Biochemist: The target is a lipocalin family protein from Flavobacteriaceae, paired with a 94-residue minibinder.

Target sequence: MNSYKLLVIILLLSLTVSCNSDDDAPQPQDPLIGEWTLSQRFQNDVEINLGDCFINDAVTFIADGMLESIFHRVTLEDECIFSHDATGTWENLGNNKYFMTEGEEGIYNCEINDAGNVFTLEFTWDFLGETIEQKDILVKKQ

Starting binder: PLRHLLNLMGIQAAEYGPDEQDEAQEVISKYESEDFDDEYEEDFDDEDYGGPYTVRRLEFENFVLQIIYFENGSVIIAKIPKSHPIAQKFLKRK

This is the structural model for those sequences.
């Protein structure tokens, strides 16, 4: 009785160890996790002057699959003020593809550099009948 | 969304809700009292922006004041440099 119960427990432990034998080091977290601030923006290949205000816009990707964004505005009197925040979800699909639900729900191509501290996002949007091709470059805050 | 965030990034703007129309008109009136070179309007019907809206533009020497009137009474006022890519598109269509 006790011998085969111990054997079964050892066998189950061996199976779990065998399944994870190549993972001796801690699994690296998704490189997208963390807070990112807007560094550069291009619209139709023209760099937009972000000034001292819009570089404070940020998105935070959280390990639980939530994301949080904070946005600013420049007033007509040239004053930088808080505008609003937003929340959403994110999921790594592999191959630099991510599913995100803030704003337009969809699959986005996110290029993250080897150091994990710069992320580039490309998308299109329509403004007052004009199509804008946009590229944002964000830098990890730390 | 990231797209919505980008509609306002890179330009000076103010937003007024449906119950702030008097405040919006006060701001607009200040610009109307200045010397501007041209004025024109365009009407749009776009369900993505919540239905019909009217875009009014006052062209100044170095910028365009763009005013968007939404059907619900909301108003957006933007001061767009003429060098901005968005301004270049609609200035070329004139």
């Amino acid at each position: 009785m006790n011998s085969y119960k111990l054997l079964v427990i050892i066998l189950l432990l061996s199976l779990t160890v065998s399944c994870n034998s190549d993972d001796d080091a801690p699994q690296p977290q998704d490189p997208l996790i963390g807070e990112w601030t807007l560094s550069q923006r291009f619209q139709n290949d023209v760099e937009i002057n972000l000034g001292d205000c819009f570089i404070n816009d940020a998105v935070t990707f959280i390990a639980d699959g939530m994301l949080e964004s904070i946005f600013h505005r420049v007033t007509l009197e040239d004053e930088c003020i808080f505008s609003h925040d937003a929340t959403g979800t994110w999921e790594n699909l592999g191959n630099n593809k991510y599913f995100m639900t803030e704003g337009e729900e969809g699959i986005y191509n996110c290029e993250i550099n080897d150091a994990g501290n710069v992320f580039t996002l490309e998308f299109t949007w329509d403004f007052l009948g004009e199509t804008i091709e946009q590229k944002d470059i964000l830098v990890k805050k730390q | 969304p990231l797209r919505h965030l980008l509609n306002l990034m890179g330009i000076q703007a103010a937003e007024y809700g449906p119950d702030e129309q008097d405040e919006a008109q006060e701001v607009i009136s200040k610009y109307e009292s200045e010397d501007f070179d041209d004025e024109y309007e365009e009407d749009f019907d776009d369900e993505d922006y919540g239905g019909p809206y009217t875009v009014r533009r006052l062209e100044f020497e170095n910028f365009v004041l763009q005013i968007i009137y939404f059907e619900n009474g909301s108003v957006i006022i933007a001061k767009i440099p003429k060098s901005h890519p968005i301004a270049q598109k609609f200035l070329k269509r004139k």

Where does the binder sit?

Structural biologist: Across several strands and loops. Its first strand pairs with target Val74, its central strands meet target Leu76 and Leu128, and its third helix reaches target Ile48, Phe127 and Glu130. These structures and all effects on binding are computed, not measured.

Biochemist: What does the binder mutation Ile86Leu do?

Structural biologist: Predicted binding is essentially unchanged, so the starting design remains the incumbent, our best so far. In the third helix, leucine keeps isoleucine's contact with target Phe127 and adds target Ile132, without evident benefit.

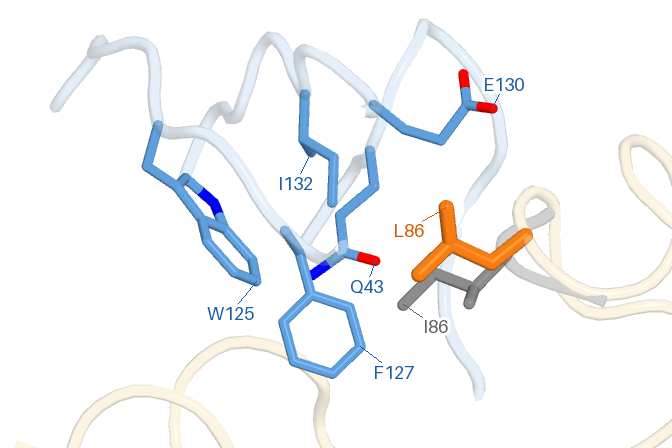
Ile86Leu near target Phe127 and Ile132, with the old side chain gray, the new one orange and target residues blue. Only one of the repeated predictions is pictured each time, with dashes for its possible hydrogen bonds; some don't hold up in repeat predictions, and the text doesn't count them.

Biochemist: And Leu5Ala, in the first helix?

Structural biologist: That candidate comes out ahead in the prediction and becomes the incumbent. Leucine had no lasting partner, whereas alanine rests against target Trp125 and Phe127. Binder His4, Asn7 and Met9 also gain contacts, suggesting that the smaller side chain lets this version of the helix settle differently.

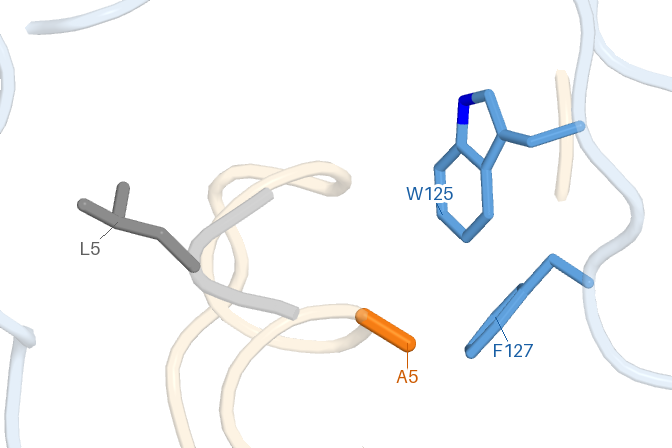
Leu5Ala beside target Trp125 and Phe127, with the old binder overlaid on the new pose.

Biochemist: What about Ala13Gln, in the first strand?

Structural biologist: It draws level in the prediction and is set aside. Glutamine lies against target Arg73, replacing a backbone hydrogen bond to that residue. The pairing with target Val74 persists, as it uses only main-chain atoms.

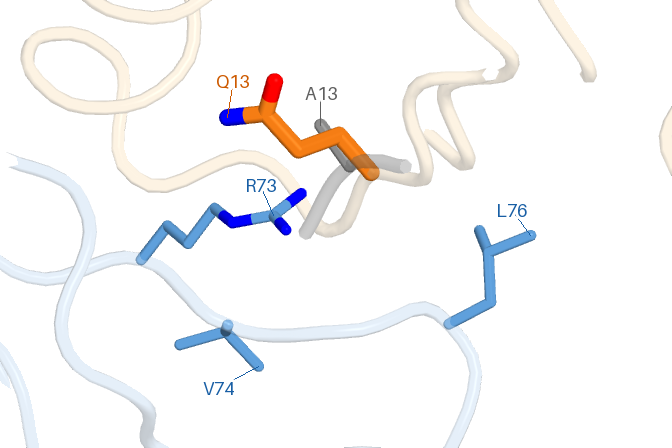
Ala13Gln with target Arg73, Val74 and Leu76.

Biochemist: How does Phe44Met fare in the second strand?

Structural biologist: Modelled binding hardly moves, and Phe44 stays. The ring presses against target Leu128, while methionine only grazes Leu128 and Gly129. Binder Val55 loses that leucine but Tyr49 picks it up, perhaps compensating.

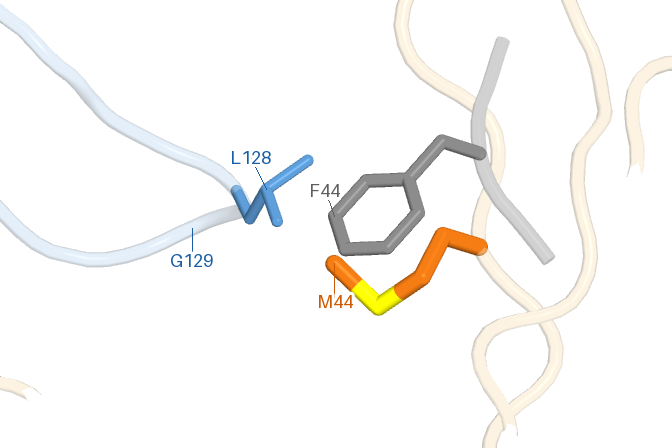
Phe44Met beside target Leu128 and Gly129.

Biochemist: And Phe44Val?

Structural biologist: It is predicted to impair binding. Both position 44 and binder Val55 lose target Leu128. Short, branched valine probably cannot span a gap that phenylalanine fills and methionine just crosses.

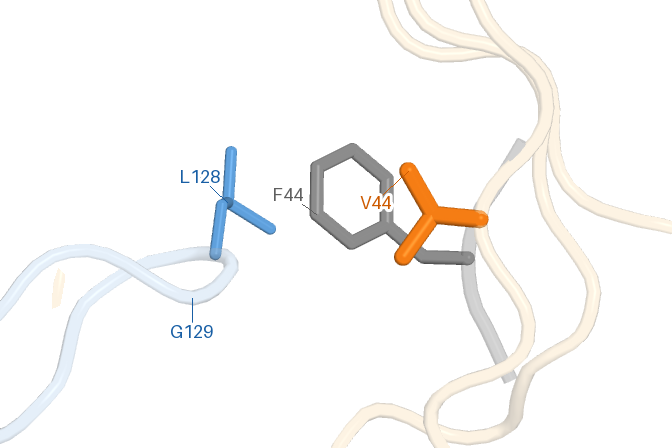
Phe44Val with target Leu128 and Gly129.

Biochemist: What happens with Leu6Val, Tyr49Gln and Pro85Val together?

Structural biologist: The candidate comes out behind in the prediction. Position 6, in the first helix, loses target Phe127, and loop position 49 loses its hydrogen bond to the backbone of target Asp126. In the third helix, proline's packing against target Val46 and Ile48 gives way to glancing contacts. No single mutation can take the blame.

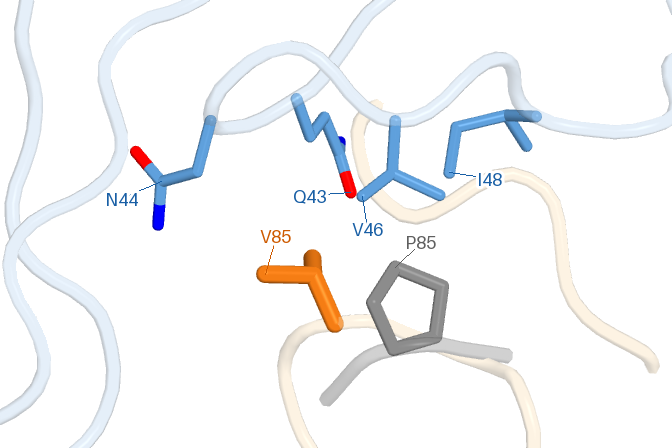
Pro85Val with target Gln43, Asn44, Val46 and Ile48.

Biochemist: What about Gln66Val, in the fourth strand?

Structural biologist: This is predicted to impair binding. Glutamine only skims target Phe127 and Leu128, and valine has no consistent contact, which explains little. The effect may be indirect, since binder Asn7, Met9 and Phe44 each lose an interaction.

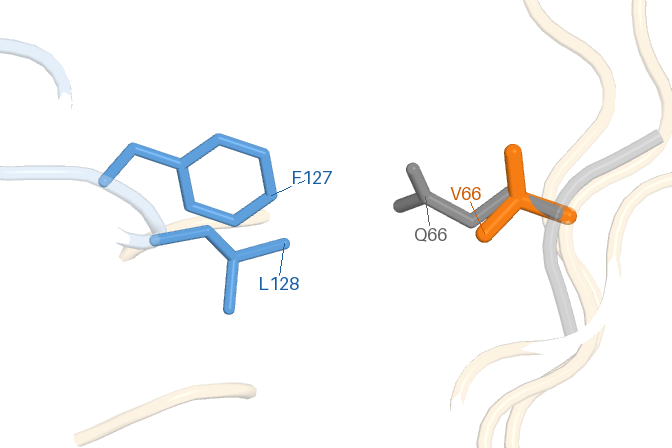
Gln66Val with target Phe127 and Leu128.

Biochemist: What does Ile86Met do?

Structural biologist: The prediction is about even, so isoleucine stays. In this incumbent it touches target Glu130; methionine keeps that and adds target Ile132. As with leucine, reaching another hydrophobic residue brings no clear advantage.

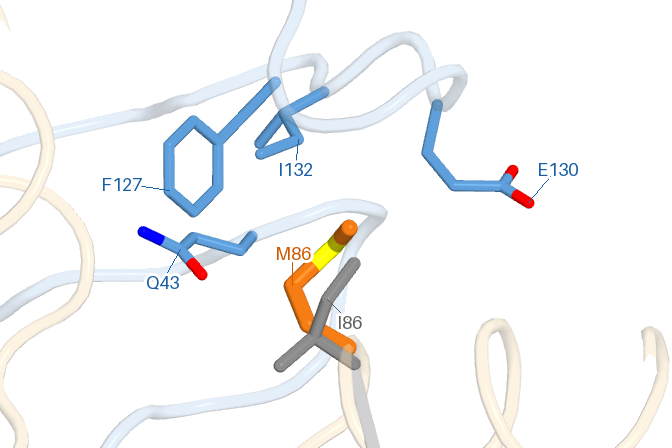
Ile86Met near target Phe127, Glu130 and Ile132.

Biochemist: And Arg3Ser, in the first helix?

Structural biologist: It is neutral in the prediction and is not carried forward. Arginine leans on target His84, whereas serine merely brushes target Arg73, so the arginine's contact appears dispensable.

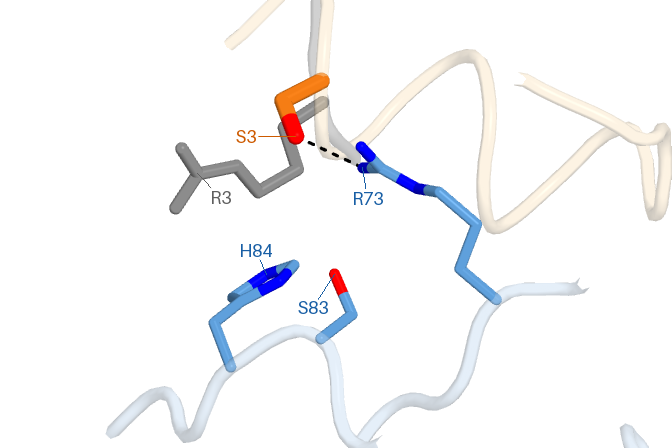
Arg3Ser with target Arg73, Ser83 and His84.

Biochemist: How about Arg93Gly, in the third helix?

Structural biologist: That mutation is predicted to impair binding. Arginine forms a salt bridge with target Glu130 and a hydrogen bond to the backbone of target Leu128. Glycine supplies neither and tends to loosen helices. Binder Lys89 takes up a bridge to Glu130, apparently without making up the loss.

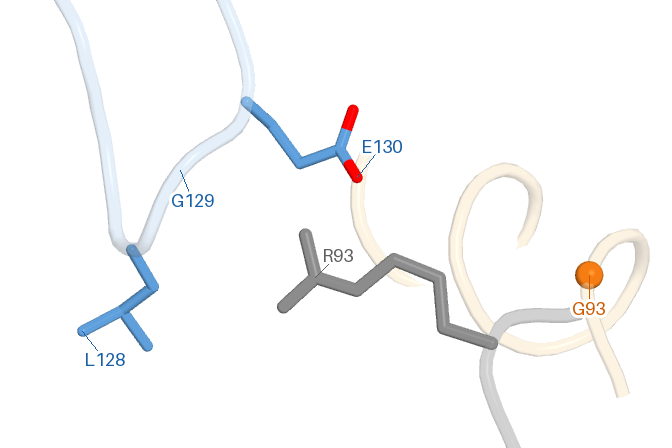
Arg93Gly with target Leu128, Gly129 and Glu130.

Biochemist: What does Met9Leu do in the first helix?

Structural biologist: It is predicted to improve binding, and joins Ala5 in the incumbent. Leucine keeps methionine's contacts with target Trp125 and Phe127 but releases target Gln43, which binder His84 and Pro85 now engage. A more compact hydrophobic side chain may suit the aromatic patch while leaving room for those residues.

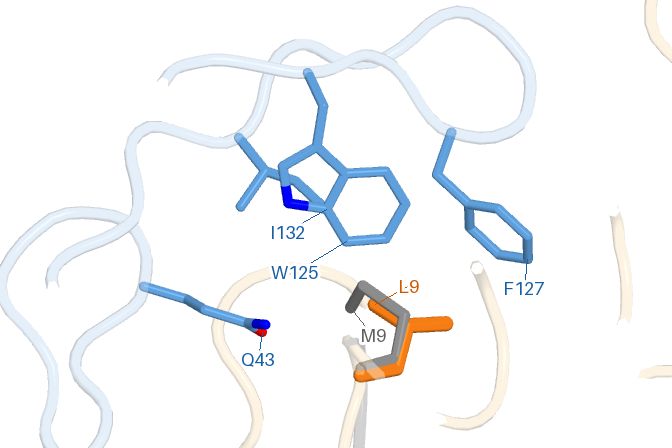
Met9Leu among target Gln43, Trp125, Phe127 and Ile132.

Biochemist: And Ile68Val, in the fourth strand?

Structural biologist: In the prediction, it comes out behind. Isoleucine's light touch on target Leu128 disappears, as does binder Phe44's contact there. The extra methyl group may support the packing around that leucine.

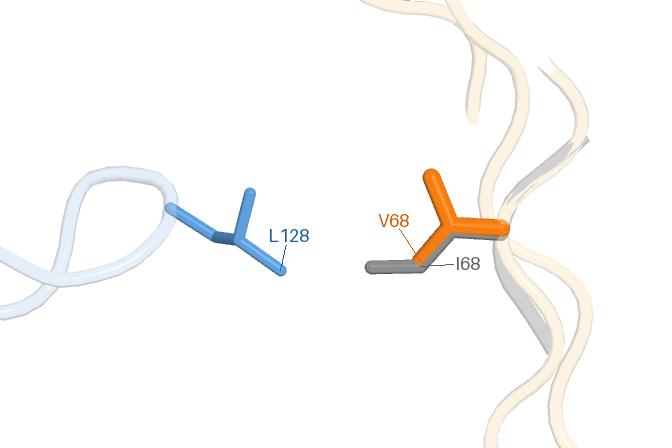
Ile68Val with target Leu128.

Biochemist: What about the loop mutations Gly10Asp, Gln12Thr and Tyr49Phe?

Structural biologist: Together they are predicted to impair binding. Where glycine made only faint contacts, aspartate meets target Ile48, Leu50 and Phe54 and forms a salt bridge with target Arg41, but approaches the like-charged target Asp57. Threonine loses glutamine's hydrogen bond to the backbone of target Thr75, and phenylalanine loses tyrosine's marginal contacts. Repulsion or the missing bond could contribute, but their effects cannot be separated.

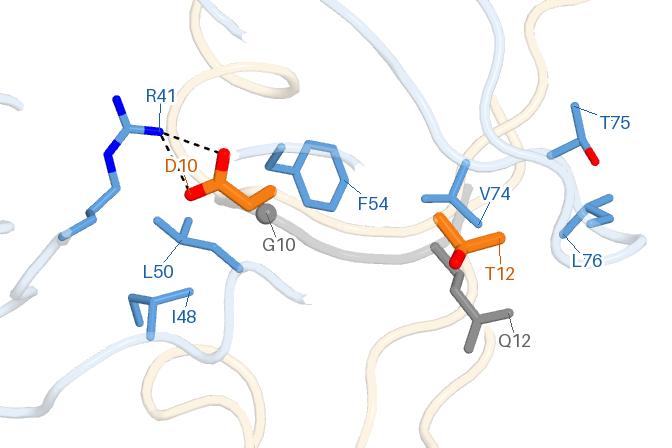
Gly10Asp and Gln12Thr with target Arg41, Phe54, Val74 and Thr75.

Biochemist: And Gly10Gln on its own?

Structural biologist: It comes out far behind in the prediction. Glutamine gains packing against target Arg41 and Phe54, while binder Glu15 loses its salt bridge to target Arg73. Those contacts hardly explain so large a drop. The loop may need glycine's small size or unusual backbone angles, which would also fit the aspartate candidate.

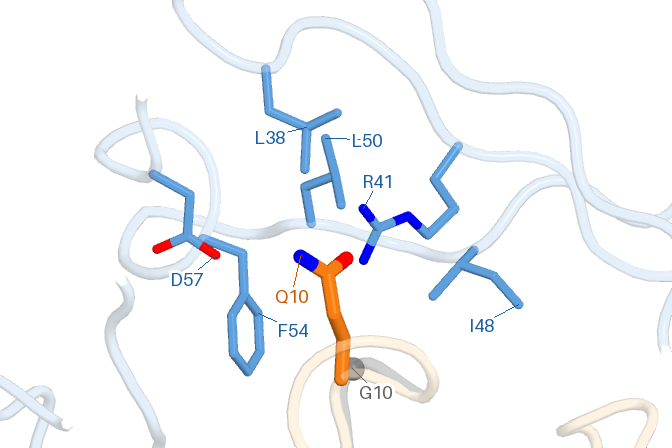
Gly10Gln near target Arg41, Ile48, Phe54 and Asp57.

Biochemist: How does Phe90Ser fare in the third helix?

Structural biologist: Serine is predicted to impair binding. The phenylalanine ring covers target Phe127, Leu128 and Glu130, and the small polar replacement holds none of them. Binder Arg93 also loses its hydrogen bond to the target backbone, so the ring may help seat this helix.

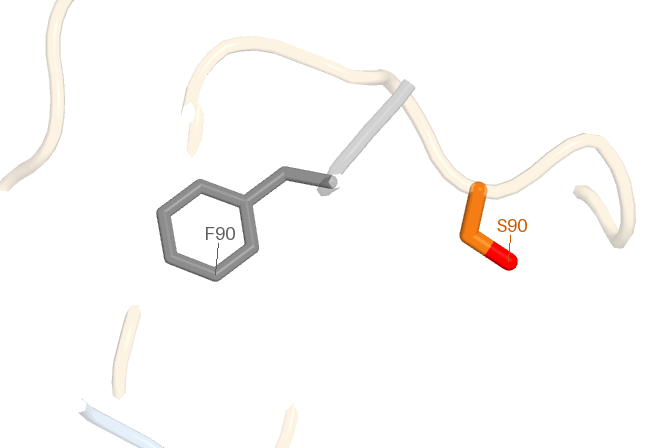
Phe90Ser, with the old binder overlaid on the new pose and no target residue near enough to draw.

Biochemist: What comes of combining Ala5Leu, Ala13Gln and Glu20Gln?

Structural biologist: This candidate comes out ahead in the prediction, and all three enter the incumbent. The restored Leu5 now contacts target Trp125 and Phe127, as alanine did. Gln13 adds packing against target Arg73 and keeps the strand pairing, while loop position 20 sheds a negative charge with no stable target contact before or after. Ala13Gln alone was neutral earlier and Ala5 was favored, so context may matter, and no one mutation earns the credit.

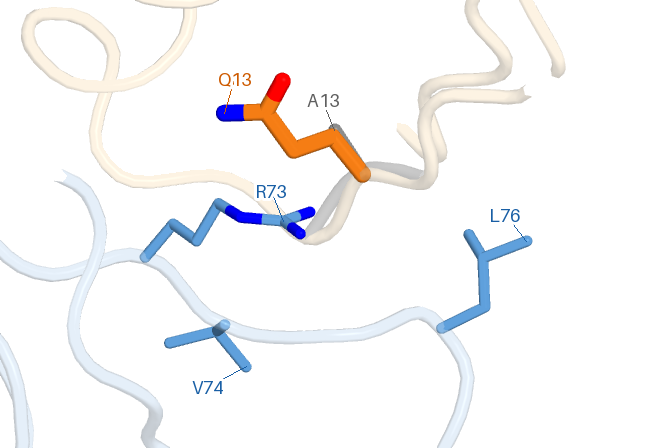
Ala13Gln beside target Arg73, Val74 and Leu76.

Biochemist: And Leu6Ile, Gln13Lys and Phe90Val?

Structural biologist: The combination is predicted to impair binding. Ile6 still meets target Phe127, and Lys13 keeps target Arg73 and Val74, though it puts a positive charge beside an arginine. Val90 loses the ring's contacts with target Phe127, Leu128 and Glu130. That echoes Phe90Ser, making it a plausible but unproven cause.

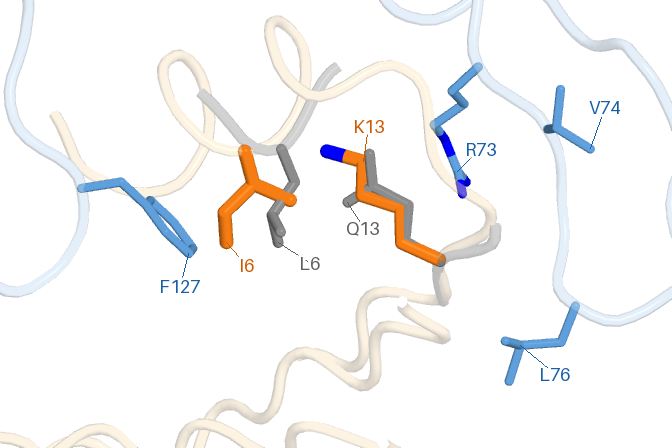
Gln13Lys and Leu6Ile with target Arg73, Val74, Leu76 and Phe127.

Biochemist: Which design is best overall?

Structural biologist: The one carrying Met9Leu, Ala13Gln and Glu20Gln, with position 5 back at leucine. It comes out far ahead of the start in the prediction, and its interface is modelled with confidence.

Final binder: PLRHLLNLLGIQQAEYGPDQQDEAQEVISKYESEDFDDEYEEDFDDEDYGGPYTVRRLEFENFVLQIIYFENGSVIIAKIPKSHPIAQKFLKRK

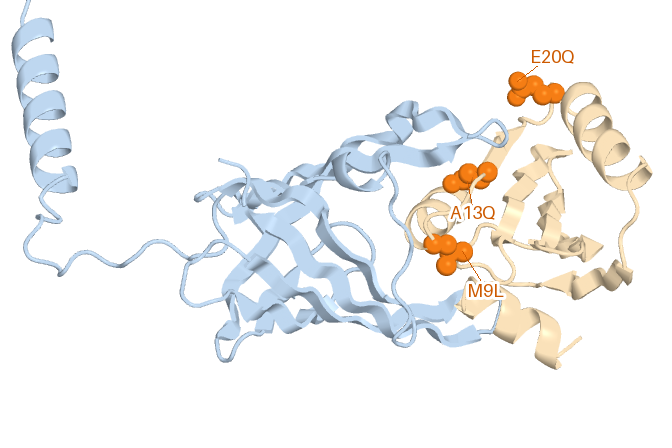
The final complex, with the target pale blue, the binder pale orange and side chains that differ from the start as orange spheres.

Biochemist: So what does this target want from a binder?

Structural biologist: The predictions favor hydrophobic cover for target Trp125, Phe127 and Leu128. The binder's first helix supplies Leu6, Leu9 and, depending on context, alanine or leucine at position 5. Binder Phe90 adds a large ring, and position 44 needs the reach of phenylalanine or methionine.

Around that patch, they favor polar anchors: binder Arg93 pairing with target Glu130, binder Gln12 hydrogen bonding to the backbone at target Thr75, and the main chain of position 13 pairing with target Val74. Binder positions 3, 13 and 86 tolerate some variation.

They argue against replacing binder Gly10, shrinking Phe90, removing Arg93's side chain or putting valine at 44, 66 or 68. In these models, a residue with little target contact can still matter, and a side chain that adds contacts can still leave the design behind.